# Interface substitutions in a minibinder against an aphid BACK domain-containing protein

Target sequence: MVKLISSNELTVPSEEKIFESVIRWVKHDLDSRKPILPQLMEHVRLPLTSKDYILKNVVDEPLLNNCFKCKDYVIEALYFHLLKADELITVPHNIRTIPRQPGGIHKV

Starting binder sequence: DEEEEEIKREIRRFIAKLKEKFKDSPKIRRILRALEIALKNNDFDIALVTFEILLDFLLPLGKGGGPPPEELYILKIKLKKFFKKIKKQ

This is the structural model for those sequences.
């Protein structure tokens, strides 16, 4: 799961769908998969999801309540949404703040 | 209005106290900055969420010199009541 969602070339309908897939995958085998949740959330690009999605769907997700690393990613995303364009240059660029490049030009 | 401004002042005083206490913590400093910006922008949805996350980081520090849990709880209740009032408008 981590290797799949970590790909910059992954074709996704939206970054919101990645979060939903992660939550569904963890819940399917909670005891064995919950320890992996912080590593999965590193590759969920929450700063690229909408503000309303975060507030309505991510914050209220019970799996995140006991995960400080997951809450760090939520704060990162909310902070990103609060910044004006001229302030965004001070945000460190990382795998969560840069859009994916689906179908990167590969000869297959 | 006056109730909104009183709540904002109370939270700003709280933030100022914490900035001094945790100036060596980049994680808490970012949370406090997000809360400040959210209050300045009147984005109370983000402010409430940010405050609740701040509590999650502060409450385990109680023996380490974090704010009294009672003060944190009172501020959380005030912010939640205020936010519900605005949403009904």
């Amino acid at each position: 799961m981590v290797k799949l969602i970590s790909s910059n070339e992954l074709t996704v309908p939206s970054e919101e769908k990645i979060f939903e897939s992660v939550i569904r995958w963890v819940k399917h085998d909670l005891d064995s998969r919950k320890p992996i949740l912080p590593q999965l959330m590193e590759h969920v690009r929450l700063p690229l999801t909408s503000k309303d999605y975060i507030l309505k769907n991510v914050v209220d997700e019970p799996l995140l309540n006991n995960c400080f690393k997951c809450k760090d990613y939520v704060i990162e995303a909310l902070y990103f949404h609060l910044l004006k364009a001229d302030e965004l240059i001070t945000v460190p660029h990382n795998i969560r703040t840069i859009p994916r490049q689906p179908g990167g030009i590969h000869k297959v | 209005d006056e109730e909104e401004e009183e709540i904002k002042r109370e939270i700003r005083r709280f933030i100022a106290k914490l900035k001094e206490k945790f100036k060596d913590s980049p994680k808490i400093r970012r949370i406090l900055r997000a809360l400040e910006i959210a209050l300045k922008n009147n984005d109370f949805d983000i402010a409430l969420v940010t405050f609740e996350i701040l509590l999650d980081f502060l409450l385990p520090l109680g023996k380490g010199g974090g704010p009294p849990p009672e003060e944190l709880y009172i501020l959380k209740i005030k912010l939640k009541k205020f936010f519900k009032k605005i949403k009904k408008q």

The target was a BACK domain-containing protein from Aphidinae, and the binder was an 89-residue minibinder. The site was largely helical, with the target's L55, V59, F68, V74, I75, L78, Y79 and L82 forming a nonpolar surface alongside charged K51, K71 and D72. The binder met it with helices 2 and 3 and the loop between them.

All structures and binding outcomes here were computed, not measured. Each step made substitutions in the baseline, the best binder up to that point.

Step 1. K27→H, A34→Y and F57→W were combined. K27 had formed a salt bridge with the target's D72, A34 had grazed its Y79 and L82, and F57 had rested on its F68. The substitutions were predicted to leave affinity about unchanged and were not kept. H27 hydrogen-bonded to the target's D72, Y34 lay against its I75 and Y79, and W57 stayed on F68. Packing lost elsewhere on the target's Y79 and L55 may have offset any gain.

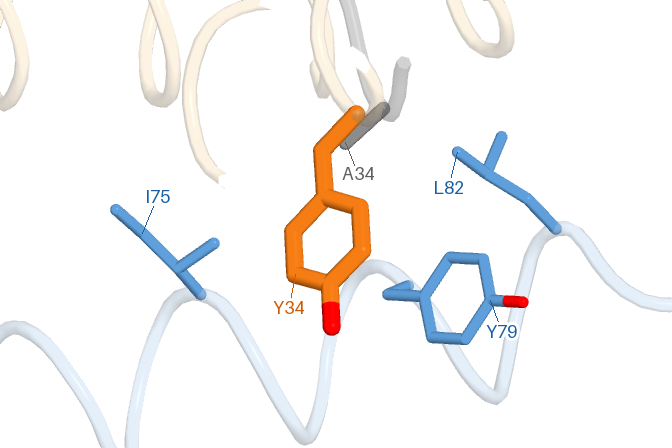
A34→Y beside the target's I75, Y79 and L82, with the old side chain gray, the new one orange and target residues blue. Each close-up shows one of several predicted models, with close polar atoms joined by dashes; the text follows the consensus of the predictions, so the two can differ.

Step 2. R33→M, I46→M and D56→P changed residues that had touched, respectively, the target's Y79, its K51/L55/L78/L82 cluster and its K71. Adding them was expected to make binding far weaker, and they were dropped. No reliable complex emerged. Proline lacks the backbone hydrogen-bond donor a helix needs and may have disturbed helix 3, though its effect was not isolated.

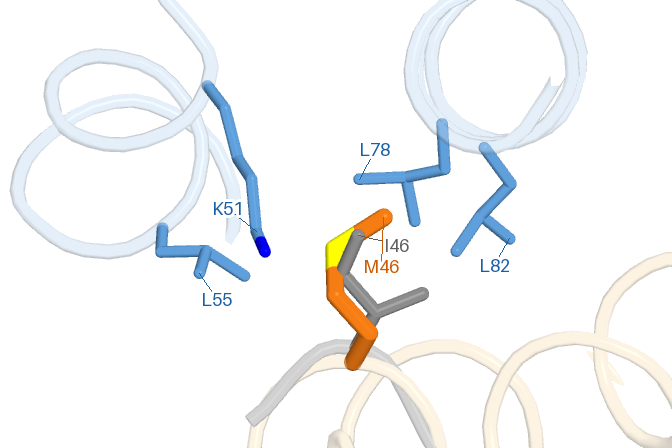
I46→M with the target's K51, L55, L78 and L82.

Step 3. R30→V, V49→F and F57→M came next. R30 had lain against the target's E76 and Y79, V49 against its L55, V59 and L78, and F57 against its F68. The modelled complex bound far less tightly than the baseline, which stood. V30 retained the target's Y79 and M57 its F68, while F49 traded L55 for V74 and I75. The binder's I31 and I53 lost their respective packing on the target's I75 and V74, suggesting that the large ring crowded the interface.

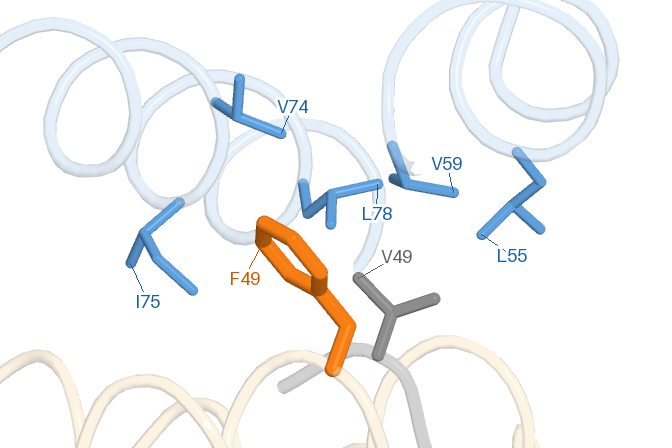
V49→F among the target's L55, V59, V74, I75 and L78.

Step 4. I31→F, I37→V, D45→N and D56→P altered contacts with the target's I75, Y79/L82, L55 and K71, respectively. Once they were introduced, the design became a far weaker predicted binder and was set aside. Its placement on the target was uncertain. Proline in helix 3 was again a plausible cause, but the other substitutions could have contributed.

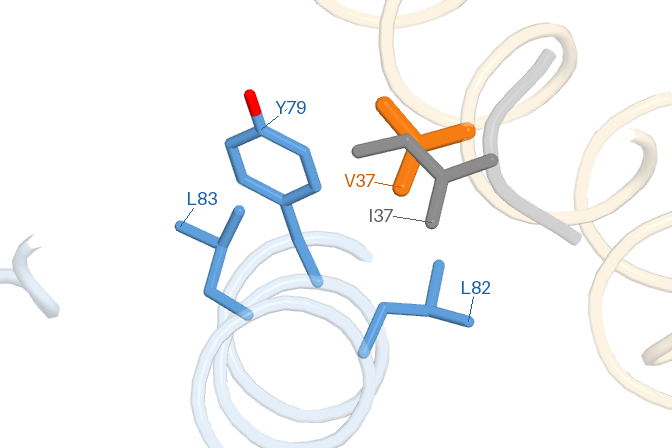
I37→V near the target's Y79, L82 and L83.

Step 5. D56→M alone replaced the aspartate that had formed a salt bridge with the target's K71. Computed affinity roughly held, and the baseline stayed. M56 spread across the target's N66, C67, F68 and K71. The salt bridge thus appeared dispensable, at least when a flexible nonpolar side chain supplied packing in its place.

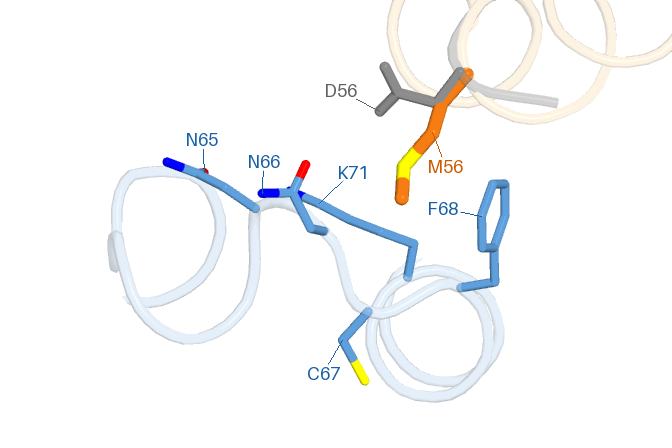
D56→M with the target's N66, C67, F68 and K71.

Step 6. R30→L, V49→L, D56→W and F57→Q replaced residues that had met the target's E76/Y79, L55/V59/L78, K71 and F68, respectively. They severely compromised predicted affinity and were discarded. The binder sat differently: L30 had no stable partner, L49 reached the target's K51, L55, H81 and L82, and W56 covered its V59, L64, K71, V74 and I75. Q57 touched the target's I75 and made a backbone hydrogen bond with its K71. The added bulk on helix 3 may not have fitted the original arrangement.

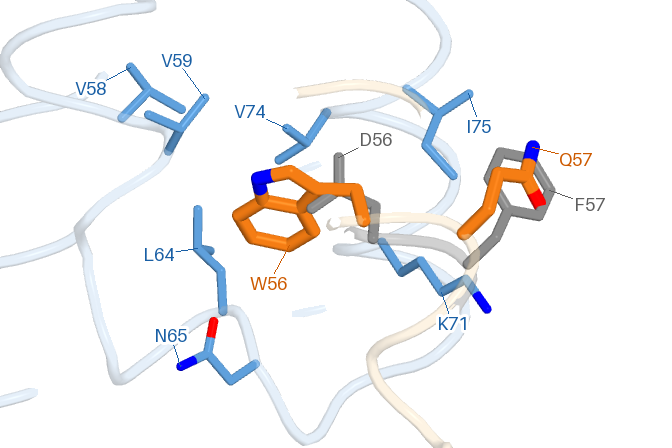
D56→W and F57→Q near the target's V59, L64, K71, V74 and I75, with the baseline binder superposed on the variant's pose.

Step 7. R30→D, I37→H and T50→S were tried together. R30 had contacted the target's E76 and Y79, I37 its Y79 and L82, and T50 its I75. Adding these was expected to weaken binding, so they were not retained. H37 kept both partners, but D30 and S50 only brushed the target's I75. Shorter side chains probably left less packing, and aspartate may have been unwelcome near the target's acidic D72 and E76.

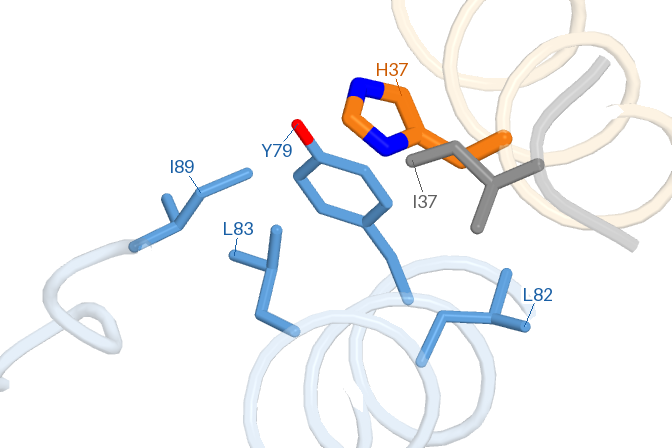
I37→H beside the target's Y79, L82 and L83.

Step 8. A38→F, N41→L, D43→Y and I46→V surrounded the binder's loop. A38 had rested on the target's L82 and N41 had skimmed it, while D43 had paired with its K51 and I46 had contacted its K51, L55, L78 and L82. This variant was predicted to bind far less tightly and was dropped. With no dependable pose, the cause stayed open: crowding at 38, lost charge at 43 and reduced packing at 46 were all possible.

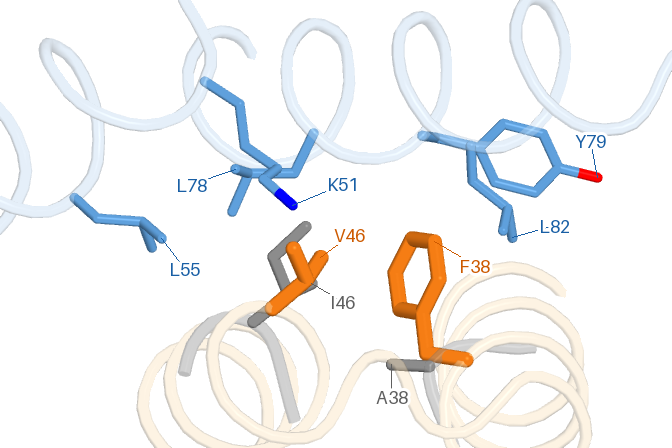
I46→V and A38→F with the target's K51, L55, L78, Y79 and L82.

Step 9. K27→Y alone replaced the lysine paired with the target's D72. The design became neither a tighter nor a weaker predicted binder, and the baseline remained. Y27 leaned on the target's D72, and the binder's R30 took over the salt bridge, as it had in step 1. This backup may explain why position 27 could lose its charge.

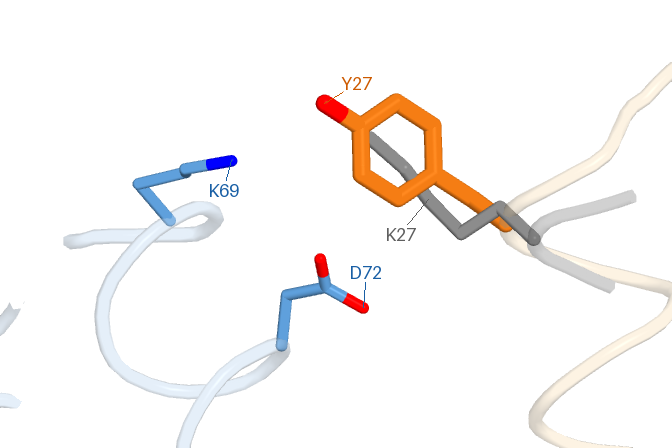
K27→Y near the target's K69 and D72.

Step 10. I31→Q put a polar side chain where isoleucine had contacted the target's I75. Modelled affinity held about steady, and the substitution was not kept. Q31 still lay against the target's I75, presumably through its methylene groups, so this position did not seem to need a strongly hydrophobic residue.

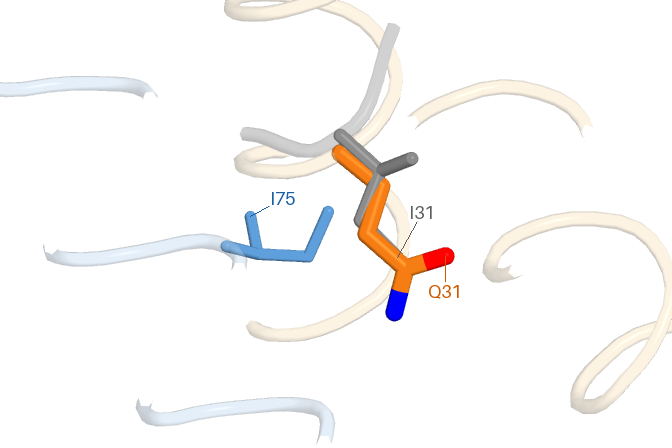
I31→Q beside the target's I75.

Step 11. I53→R replaced the isoleucine seated on the target's V74 and I75. This single substitution sharply reduced predicted affinity and was rejected. No trustworthy pose was obtained. A long, charged side chain was probably costly to bury against this nonpolar patch, particularly near the target's positive K71.

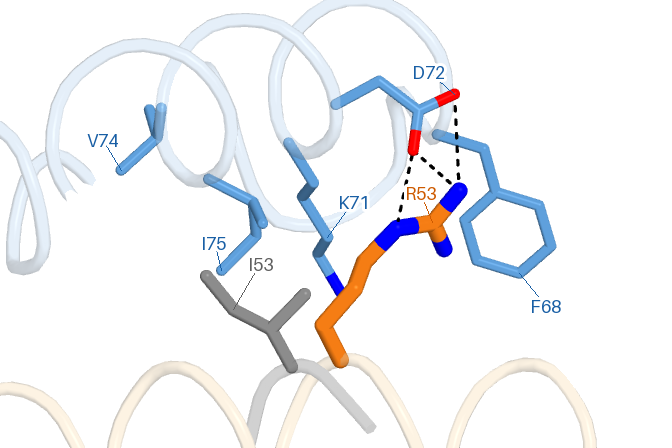
I53→R among the target's F68, K71, D72, V74 and I75.

Step 12. A34→R, D43→R and V49→L were combined. A34 had lightly touched the target's Y79 and L82, D43 had paired with its K51, and V49 had met its L55, V59 and L78. Adding them was expected to make binding much weaker, and the baseline stood. The variant could not be placed reliably. R43 may have repelled the target's K51, and R34 would have brought charge to a nonpolar surface, but neither was tested alone.

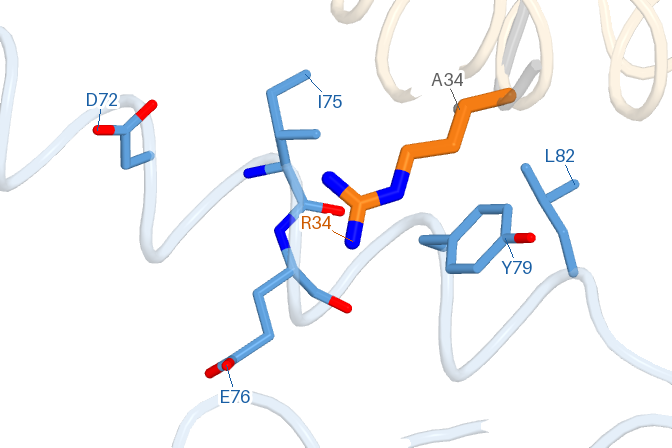
A34→R near the target's I75, Y79 and L82, with the variant superposed on the baseline's pose.

Step 13. I37→R, I53→L and F57→L changed residues lying on the target's Y79/L82, V74/I75 and F68, respectively. The modelled complex bound about as tightly as the baseline and did not replace it. R37 kept both partners and added a salt bridge to the target's D86, while L53 met its K71 and I75 and L57 stayed on F68. The leucines plausibly preserved enough nonpolar contact, and arginine may have suited position 37 because its tip could reach an acid.

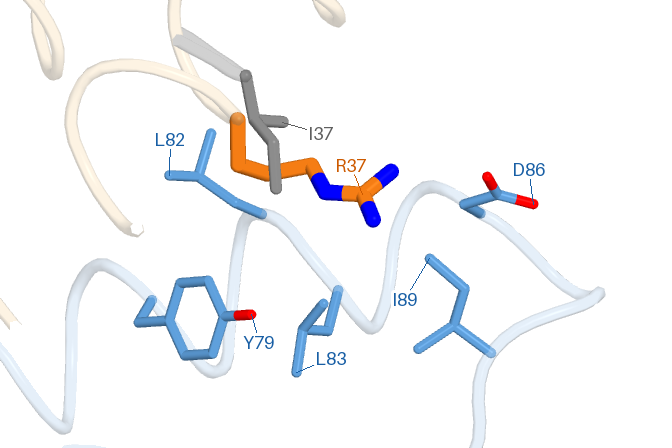
I37→R with the target's Y79, L82 and D86.

Step 14. D45→L, V49→I, I53→M and F57→Y ran along helix 3, where the old residues had touched the target's L55, L55/V59/L78, V74/I75 and F68, respectively. With them, the design became a far weaker predicted binder and was abandoned. There was no credible pose to explain why. Although most of the substitutions were conservative, together they may have spoiled a close fit.

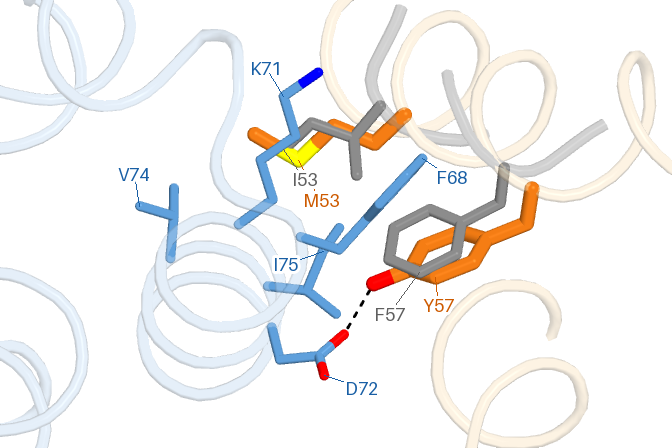
F57→Y and I53→M near the target's F68, K71, V74 and I75.

Step 15. A34→V alone enlarged the alanine that had only grazed the target's Y79 and L82. Predicted affinity increased, and this variant became the baseline. V34 sat against the target's Y79, although the binder's I46 and V49 lost packing on the target's L55 and L78, respectively. A compact hydrophobic side chain probably filled space that alanine had left empty.

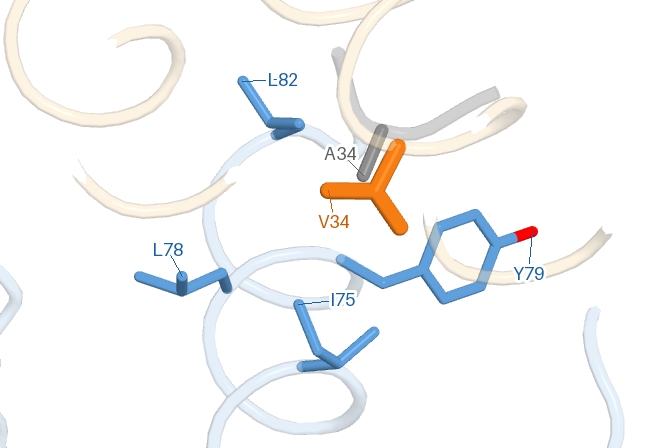
A34→V among the target's I75, L78, Y79 and L82.

Step 16. I31→L, V34→T, I46→M and I53→T replaced residues contacting the target's I75, Y79, K51/L78/L82 and V74/I75, respectively. They greatly compromised computed affinity, so the step 15 baseline stayed. The binding pose was unresolved. The threonines put hydroxyl groups at nonpolar contacts, a possible cause that could not be separated from the other substitutions.

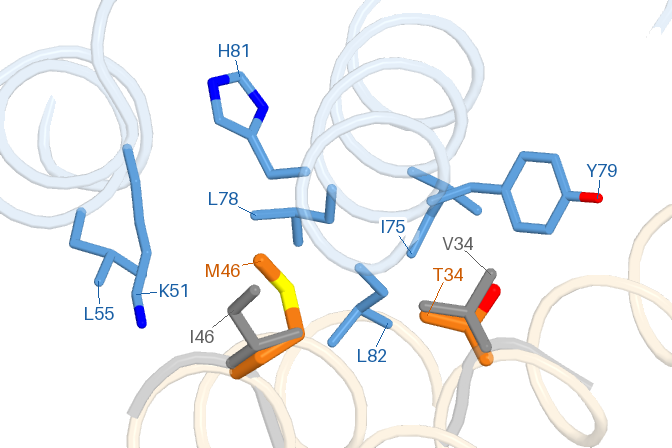
I46→M and V34→T near the target's K51, L78, Y79 and L82, with the variant superposed on the baseline's pose.

Step 17. E10→L, K27→R, R30→M and N41→Q were made together. E10, on helix 1, had no stable target contact, and K27 had paired with the target's D72. In this baseline, R30 had only skimmed the target's D72 and I75, and N41 its L82. Adding the substitutions was expected to tighten binding, and all were carried forward. L10 still had no steady partner, R27 kept the salt bridge, M30 settled on the target's Y79, and Q41 hydrogen-bonded to the backbone of its L82. Methionine's fit against a ring and glutamine's longer reach may both have helped, though neither was isolated.

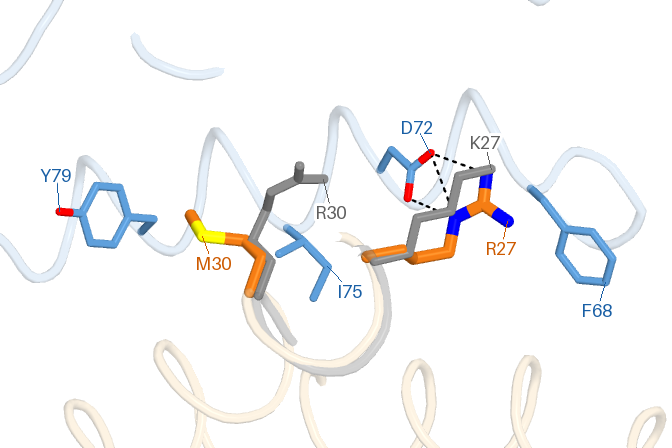
K27→R and R30→M with the target's D72, I75 and Y79.

Step 18. I31→T, D43→E and P60→A were combined. I31 had rested on the target's I75, D43 had paired with its K51 and touched its L82, and P60 had lacked a steady partner. The complex was predicted to bind more tightly than the baseline, and all were kept. T31 only brushed the target's I75, E43 preserved both contacts, and A60 reached its F68. The binder's V34 and T50 also gained packing on the target's I75, and D45 formed a salt bridge with its K51. Removing proline may have regularized helix 3, but the gain belonged to the set as a whole.

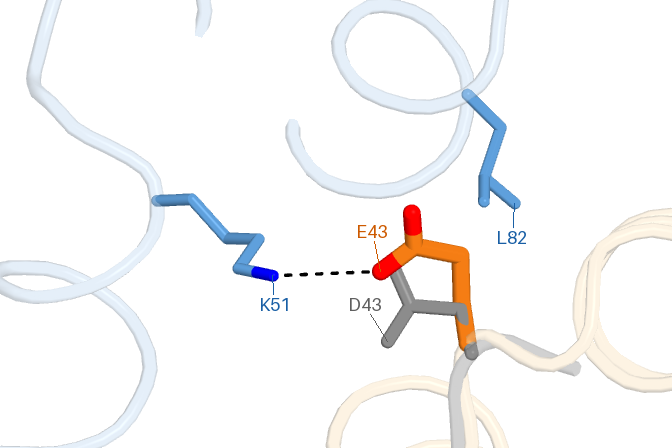
D43→E beside the target's K51 and L82.

The step 18 design was the best overall, with a confidently modelled interface and far better predicted binding than the start. It carried E10→L, K27→R, R30→M, I31→T, A34→V, N41→Q, D43→E and P60→A.

Final binder sequence: DEEEEEIKRLIRRFIAKLKEKFKDSPRIRMTLRVLEIALKQNEFDIALVTFEILLDFLLALGKGGGPPPEELYILKIKLKKFFKKIKKQ

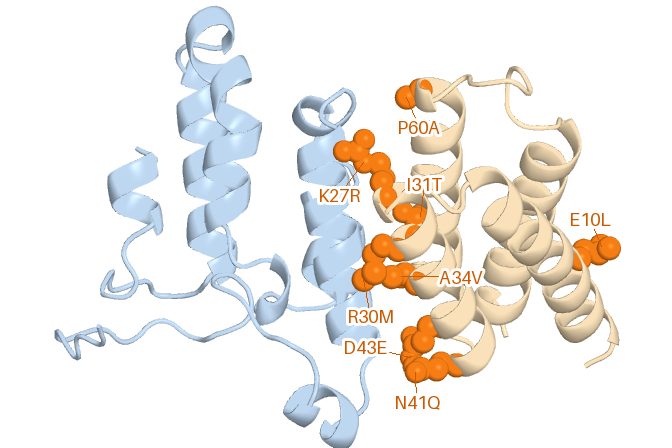
The final complex, with the target pale blue, the binder pale orange and side chains that differ from the start as orange spheres.

The predictions favored a closely fitted nonpolar center. On helix 2, the binder's M30, V34, I37 and A38 covered the target's I75, Y79 and L82, with valine at 34 the only gain traced to a single substitution. On helix 3, I46, V49, T50 and I53 met the target's L55, V59, V74, I75 and L78, while F57 and A60 met its F68. Position 53 suited isoleucine and tolerated leucine, and 57 accepted leucine or tryptophan, each within a combination.

Around that center, the favored design placed the binder's R27 opposite the target's D72, acids at 43 and 45 opposite its K51, and Q41 at the backbone of its L82. Binder positions 27, 31 and 56 each tolerated a change in chemistry.

The clearest thing to avoid was arginine at 53. Proline at 56, loss of the acid at 43, and any replacement of I46 or V49 also appeared only in much weaker predicted binders, though always alongside other substitutions.